Designing a nanobody against a DUF2778 domain

The binder covers a largely helical patch of a DUF2778 domain-containing protein from Alteromonadales. One helix offers charged, polar and hydrophobic side chains, while a shorter helix and neighbouring loops complete the surface. All structures and binding outcomes here are computed, and none is measured.

Target: MKMIFSIEARKLYVQSSTFSGTYPATSGRGECRNNNSKSCQKAEWQGPIPVGNYIIRSSDLSDPGIIGDLARNTRGDWGDWRVRLIPATGTQTYGRKGFFLHGGSKSGSAGCIDIGGGISGSRETNLIKSMIMASGTVQLEVR

Starting nanobody: EVQLVESGGGVVQPGGSLRLSCVASRIKSGIELMAWYRQTPGNQRDWLATILRGGLKLYADSVKGRFTVSRDNAKNTVYLQMNSLRPEDTALYYCRDEDSSYWGQGTLVTVSS

Modelled complex:
């Protein structure tokens, strides 16, 4: 399975042998939101995830919902999960660290990819979570 | 609010089989995205399988080839057929409606000789 995130198009493309899908997604804050200029990619705390290749491992996935079972029955829908995005060899990160793919209603920090832009239903984000879990290792290209 | 009830757990010998059921009620548009998880004491819940209304099925490597997820839309029910059971499959099994992130109360599976 492969994913492609286009910063300017604000789209996450998901492709496997049995499935293809396209989802709205965003990265970055303020003037650097969805802006893949090099000045924005260098901007710690505001810039989008830098252009390049990343590796996703299902073992790095965190889903608070699998911990807080009781809260799910009396709670609003968190639907939040995240997975670390590991820069592949050759990806220029400009010294920035801590890149994540977020599913659910909350936005991540700068340098994260937020699926659905913070208001999507949990169905689409949790489908992507399941695909990551099933694949074990996923290649992500950021453009 | 979605209500999920798991059933079909029990005690089985290694190499045996069980079929778990998850019946959903109060679901606004039927089952769209349903998953099975399991949990051992002191650990997080581990994802096992996911099924979409359209028939796409996804499995964790640990159960692929041994477990099969299926659904009966008329009954709003999702099933987990577990074959070739091993002692390490002993756990509390949960279904989760991934559309609403709501959980059932679980059904216990014990695999022991």
């Amino acid at each position: 399975m492969k994913m492609i995130f286009s910063i300017e198009a604000r789209k996450l493309y998901v492709q496997s042998s049995t499935f293809s899908g396209t989802y709205p997604a965003t990265s970055g804050r303020g003037e650097c939101r969805n802006n893949n200029s090099k000045s924005c990619q260098k901007a710690e705390w505001q810039g989008p995830i830098p252009v390049g290749n990343y590796i996703i491992r299902s073992s790095d996935l965190s889903d608070p919902g699998i911990i807080g079972d009781l809260a799910r029955n009396t709670r609003g829908d968190w639907g939040d999960w995240r997975v670390r995005l590991i820069p592949a060899t050759g990806t220029q990160t400009y010294g920035r660290k801590g890149f994540f793919l977020h599913g659910g209603s909350k936005s991540g920090s700068a340098g994260c990819i937020d699926i659905g832009g913070g208001i999507s239903g949990s169905r689409e984000t949790n489908l992507i979570k399941s695909m990551i879990m099933a694949s074990g290792t996923v290649q992500l290209e950021v453009r | 609010e979605v209500q999920l009830v798991e059933s079909g757990g029990g005690v089985v010998q290694p190499g045996g089989s069980l079929r778990l059921s998850c019946v959903a009620s109060r679901i606004k548009s039927g089952i769209e995205l349903m998953a099975w998880y399991r949990q051992t004491p002191g650990n997080q819940r581990d994802w096992l399988a996911t099924i979409l209304r359209g028939g796409l099925k996804l499995y964790a490597d640990s159960v692929k080839g041994r477990f099969t997820v299926s659904r009966d839309n008329a009954k709003n029910t999702v099933y987990l057929q577990m074959n070739s059971l091993r002692p390490e499959d002993t756990a509390l099994y949960y279904c989760r409606d991934e559309d609403s992130s709501y959980w059932g109360q679980g059904t216990l599976v014990t695999v022991s000789s």

Residues are numbered sequentially along each chain, without an antibody numbering scheme. Each step alters the incumbent, the best design so far, and is compared with it. Substitutions always belong to the binder.

What do Tyr59Thr in CDR2 and Arg96Gln and Tyr102Phe in CDR3 do together?

Prediction: They are expected to hurt greatly. Tyr59 only grazes target Ala134, Arg96 forms a salt bridge with target Asp63, and Tyr102 rests against target Arg72 and Asn73. Neutral glutamine cannot keep that bridge, but the variant has no reliable pose and the cause is unresolved.

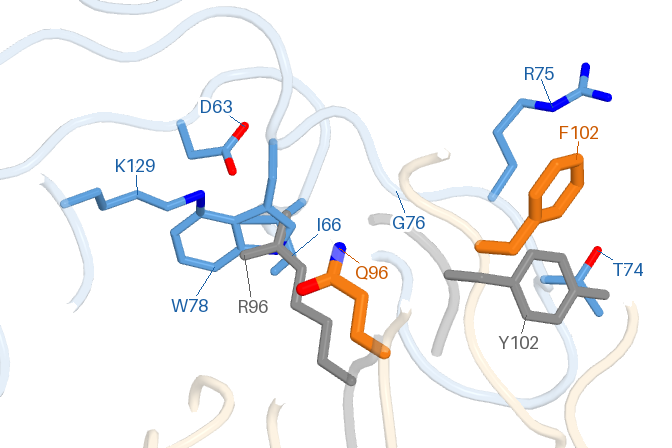
Tyr102Phe and Arg96Gln near target Asp63, Arg75 and Lys129, with old side chains gray, new ones orange and target residues blue. These views use one predicted model apiece and draw its polar contacts as dashes; a bond that most other predictions lack is treated as absent in the text.

How does Leu56Val in CDR2 fare?

Prediction: The variant is a poorer predicted binder. Leu56 just reaches target Thr18 and Phe19, and the valine version cannot be placed with confidence. Reach may matter, though such faint contacts explain little.

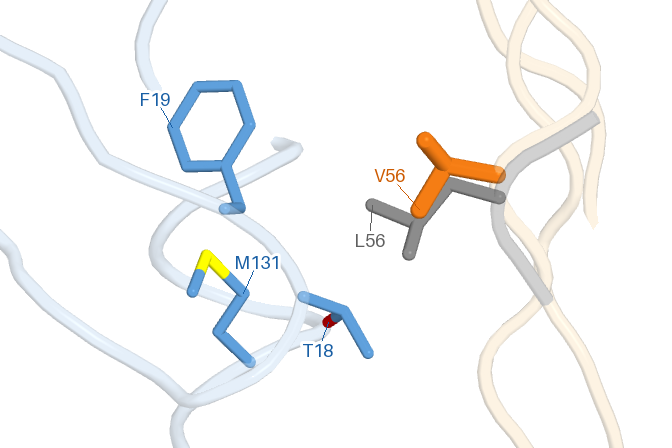
Leu56Val beside target Thr18, Phe19 and Met131.

What follows from Leu52Ser in CDR2 with Glu98Asn and Ser100Arg in CDR3?

Prediction: Affinity is expected to fall sharply, and no dependable pose emerges. Leu52 lies against target Leu127, Glu98 engages target Asn126 and Lys129, and Ser100 brushes target Asp77. Shrinking a hydrophobic contact or making CDR3 more positive beside a basic helix could each contribute.

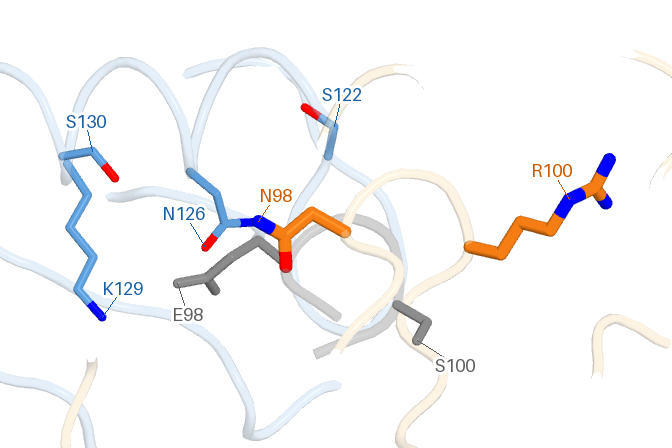
Glu98Asn and Ser100Arg with target Ser122, Asn126 and Lys129.

What about Glu32Trp in CDR1, combined with Leu58Asp in CDR2 and Arg96Val?

Prediction: This is a much poorer predicted binder, with uncertain placement. Glu32 leans on target Arg123, and Leu58 covers target Ser130, Met131 and Ala134. Aspartate plausibly suits that mostly nonpolar patch badly, but two charged side chains are also removed.

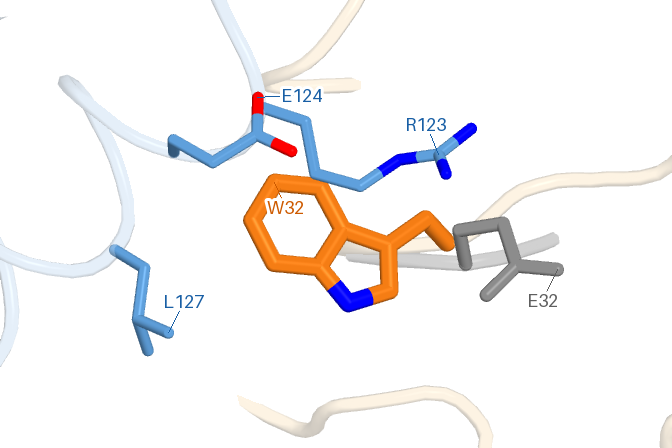
Glu32Trp, laid onto the incumbent's pose, near target Arg123, Glu124 and Leu127.

How do Leu58Ile, Arg96Asp and the CDR3 substitution Ser101Pro affect binding?

Prediction: They are expected to reduce affinity severely, leaving no trustworthy pose. Isoleucine keeps position 58 hydrophobic, but Asp96 reverses the charge facing target Asp63, and proline cannot make Ser101's hydrogen bond to target Asp77. Their separate costs are unknown.

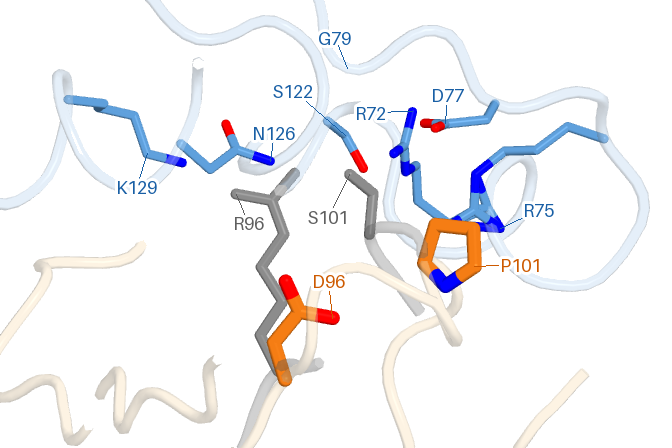
Ser101Pro and Arg96Asp, laid onto the incumbent's pose, near target Asp77, Asn126 and Lys129.

What does Ser29Thr in CDR1 do?

Prediction: Affinity is expected to stay about the same. Neither side chain makes lasting contact with the target, which probably explains why the extra methyl group is tolerated. Ser29 is retained.

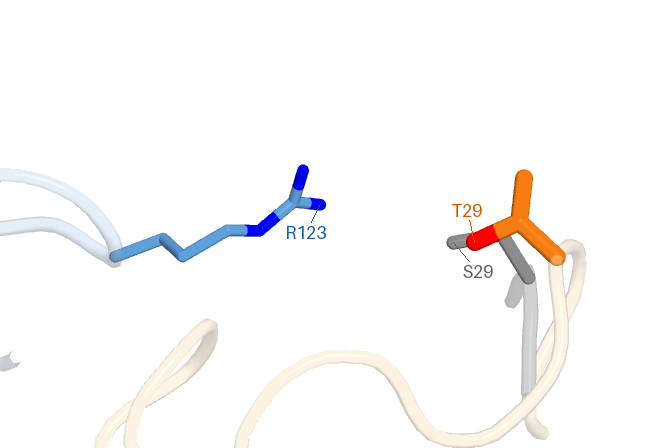
Ser29Thr with target Arg123.

What happens with Tyr102Leu?

Prediction: It is expected to make little difference. Tyrosine's contacts with target Arg72 and Asn73 disappear, and leucine finds no steady partner, suggesting that those contacts contribute little. The starting design remains the incumbent.

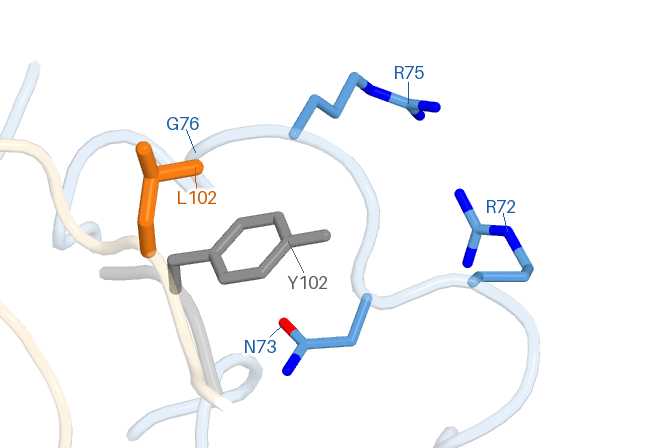
Tyr102Leu near target Arg72, Asn73 and Arg75.

How does the combination of Glu32Tyr, Leu58Trp and Ser101Trp fare?

Prediction: It is expected to hurt badly. Large rings replace side chains touching target Arg123, Met131 and Asp77, respectively. Crowding is plausible, especially in place of a small serine, but the complex is too uncertain to locate a clash.

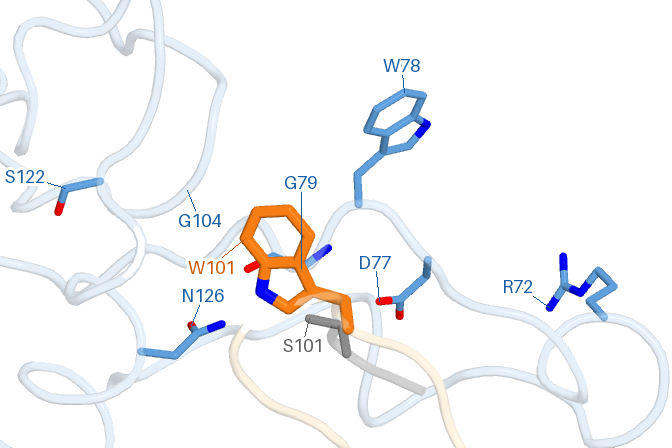
Ser101Trp among target Asp77, Trp78, Ser122 and Asn126.

What comes of Leu33Asp in CDR1 alongside Leu52Phe and Ser101Asn?

Prediction: A large drop in affinity is expected, with no settled pose. Leu33 nestles against target Arg123, Asn126 and Leu127, and Leu52 also meets that leucine. Adding charge and bulk may disrupt this hydrophobic cluster. The effect of asparagine in place of Ser101, which bonds to target Asp77, cannot be separated.

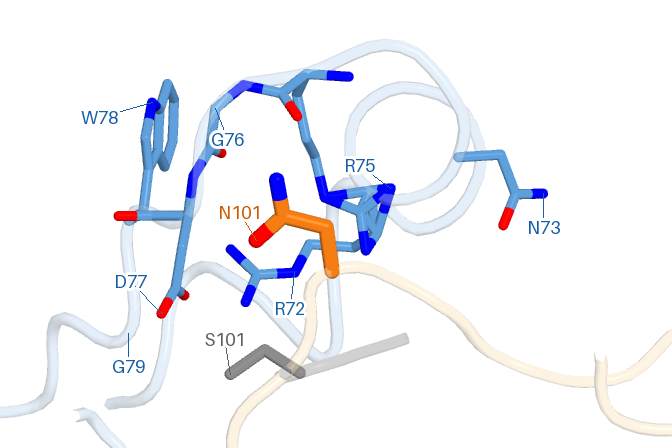
Ser101Asn, laid onto the incumbent's pose, near target Arg75, Asp77 and Trp78.

What is the effect of Ser100Asp?

Prediction: It is expected to enhance affinity greatly, and the variant becomes the incumbent. Serine skims target Asp77, whereas aspartate lightly touches target Arg75 and Ser122. Negative charge may suit the nearby arginine, though these faint contacts alone do not explain the gain.

The wider interface also shifts. Binder Trp47 gains contact with target Ser130, binder Leu56 settles against target Phe19, and binder Glu98 forms a backbone-to-backbone hydrogen bond with target Arg123. Binder Arg96 and Glu98 lose their salt bridges to target Asp63 and Lys129, so those bridges appear dispensable.

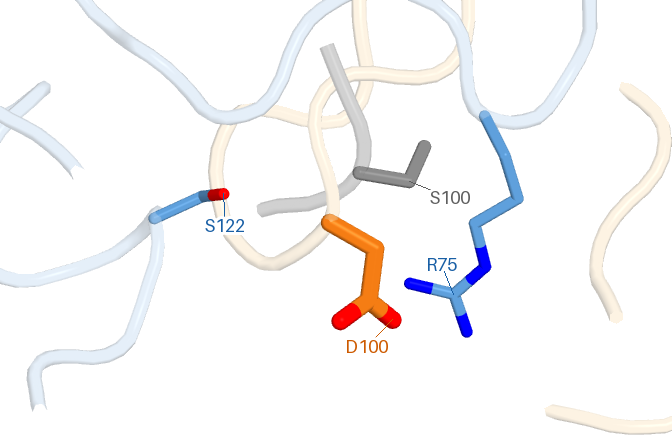
Ser100Asp with target Arg75 and Ser122.

With Asp100 in place, how does Glu98Thr fare?

Prediction: The result is a far poorer predicted binder that cannot be positioned reliably. Glu98 bonds through its backbone to target Arg123 and Asn126, and its side chain also hydrogen-bonds to Asn126. Short, branched threonine may lack the reach or alter the loop's shape.

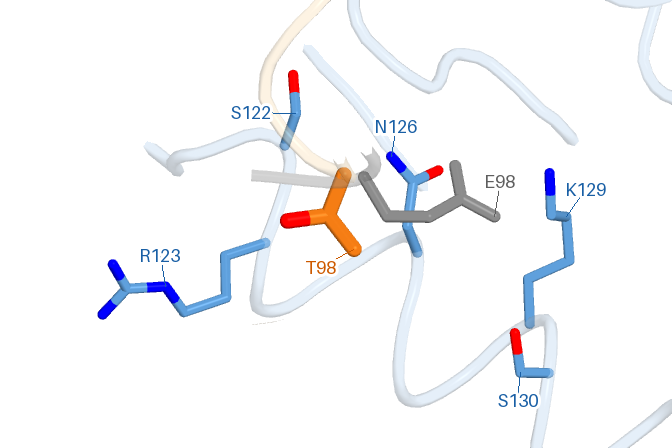
Glu98Thr, laid onto the incumbent's pose, near target Arg123, Asn126 and Lys129.

What do Thr50Arg and Leu56Met in CDR2 do with Asp99Asn in CDR3?

Prediction: They are expected to hurt considerably, and the pose becomes uncertain. Thr50 hydrogen-bonds to target Ser130, Leu56 meets target Phe19, and Asp99 forms a salt bridge with target Arg123. Arginine may overfill threonine's space, while asparagine removes the bridging charge.

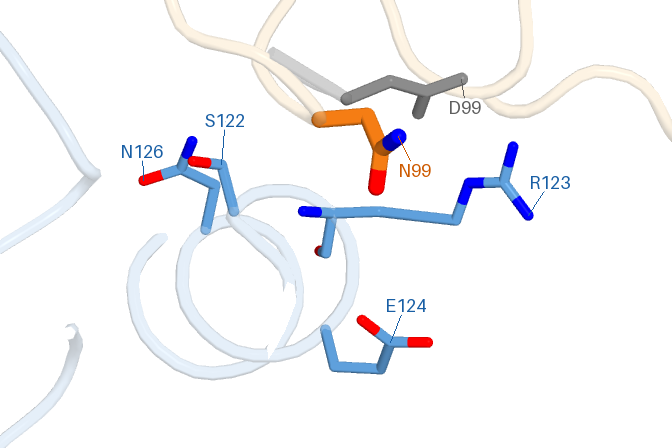
Asp99Asn, laid onto the incumbent's pose, near target Ser122, Arg123 and Glu124.

What about Glu32Tyr, Thr50Glu and Asp99Tyr?

Prediction: These are expected to reduce affinity steeply, again without a credible pose. Two acidic residues beside target Arg123 become aromatic, and a longer, charged residue replaces the threonine against target Ser130. Either change could be costly.

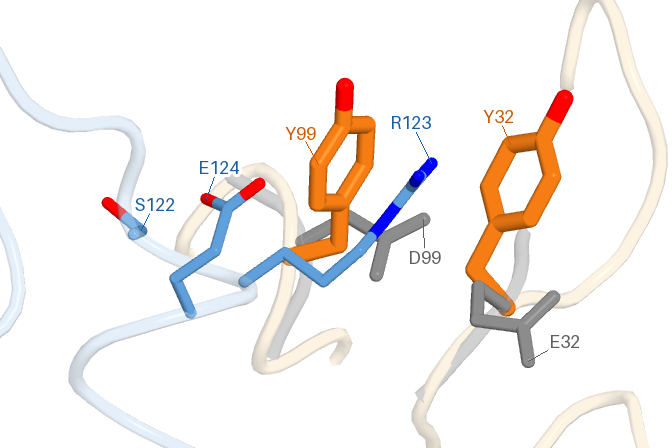
Asp99Tyr and Glu32Tyr, laid onto the incumbent's pose, near target Ser122, Arg123 and Glu124.

What does Asp99Gly do alone?

Prediction: It is expected to hurt greatly. Aspartate's salt bridge, close contact and backbone hydrogen bond with target Arg123 give way to glancing contact with Ser122 and Arg123. The contacts gained elsewhere with Asp100 vanish, and the two earlier salt bridges return. Asp99 therefore seems to anchor the newer arrangement, although glycine's flexibility may also matter.

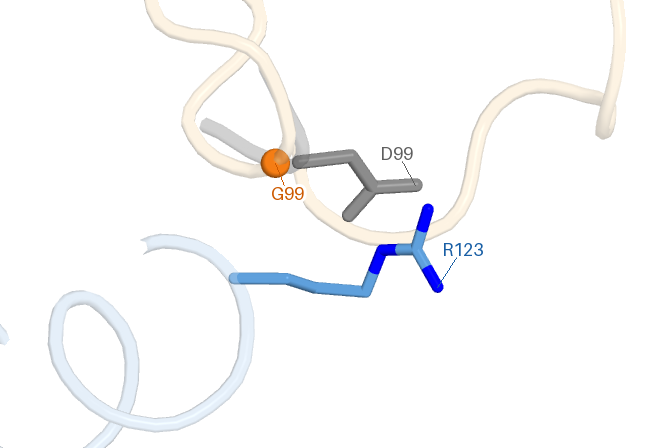
Asp99Gly beside target Arg123.

How do Gly30Ala in CDR1, Leu58Tyr and Ser101Asn fare together?

Prediction: They give a better predicted binder, and all are carried forward. Position 30 loses its faint contact with target Arg123. Tyr58 keeps leucine's contacts with target Met131 and Ala134, but not Ser130. Asn101 preserves serine's hydrogen bonds to target Ser122, Asn126 and the Asp77 backbone, and adds one to the Trp78 backbone.

That extra bond may help, but no substitution is tested alone, and Ser101Asn also appears in an earlier losing combination. The gain comes despite binder Leu56 leaving target Phe19 and binder Glu98 and Asp99 losing their backbone bonds to target Arg123.

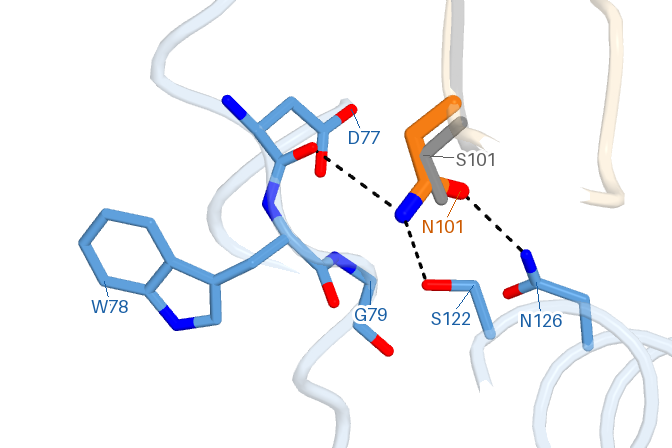
Ser101Asn among target Asp77, Trp78, Ser122 and Asn126.

The best design overall carries Gly30Ala, Leu58Tyr, Ser100Asp and Ser101Asn. It is a far better predicted binder than the start, with a moderately confident interface.

Final nanobody: EVQLVESGGGVVQPGGSLRLSCVASRIKSAIELMAWYRQTPGNQRDWLATILRGGLKYYADSVKGRFTVSRDNAKNTVYLQMNSLRPEDTALYYCRDEDDNYWGQGTLVTVSS

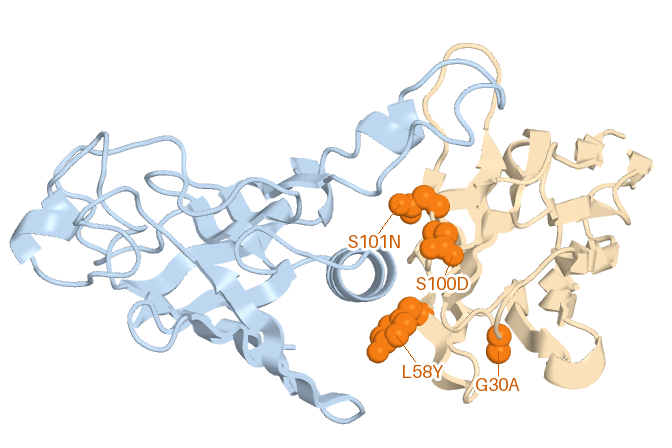
The final complex, with the target pale blue, the binder pale orange and side chains that differ from the start shown as orange spheres.

The predictions favor an acidic CDR3 against this target. The clearest evidence supports binder Glu98 beside target Asn126, Asp99 beside target Arg123, and aspartate at position 100. At binder position 101, they favor a compact polar side chain that can bond to both the target's Asp77 loop and its helix.

Along that helix, the favored design keeps binder Leu33 and Leu52 on target Leu127, the small hydroxyl-bearing Thr50 on target Ser130, and Trp47 and Tyr58 over the stretch ending at target Ala134. Binder Arg96 remains, now paired with target Asp77. Support for these residues is weaker, since none is varied alone.

Binder positions 29 and 102 tolerate the single substitutions tried. The predictions argue against shortening Leu56 to valine, replacing Glu98 with threonine or stripping away the Asp99 side chain. More tentatively, they discourage charge at binder positions 33, 50 and 58 and a bulky ring at 101.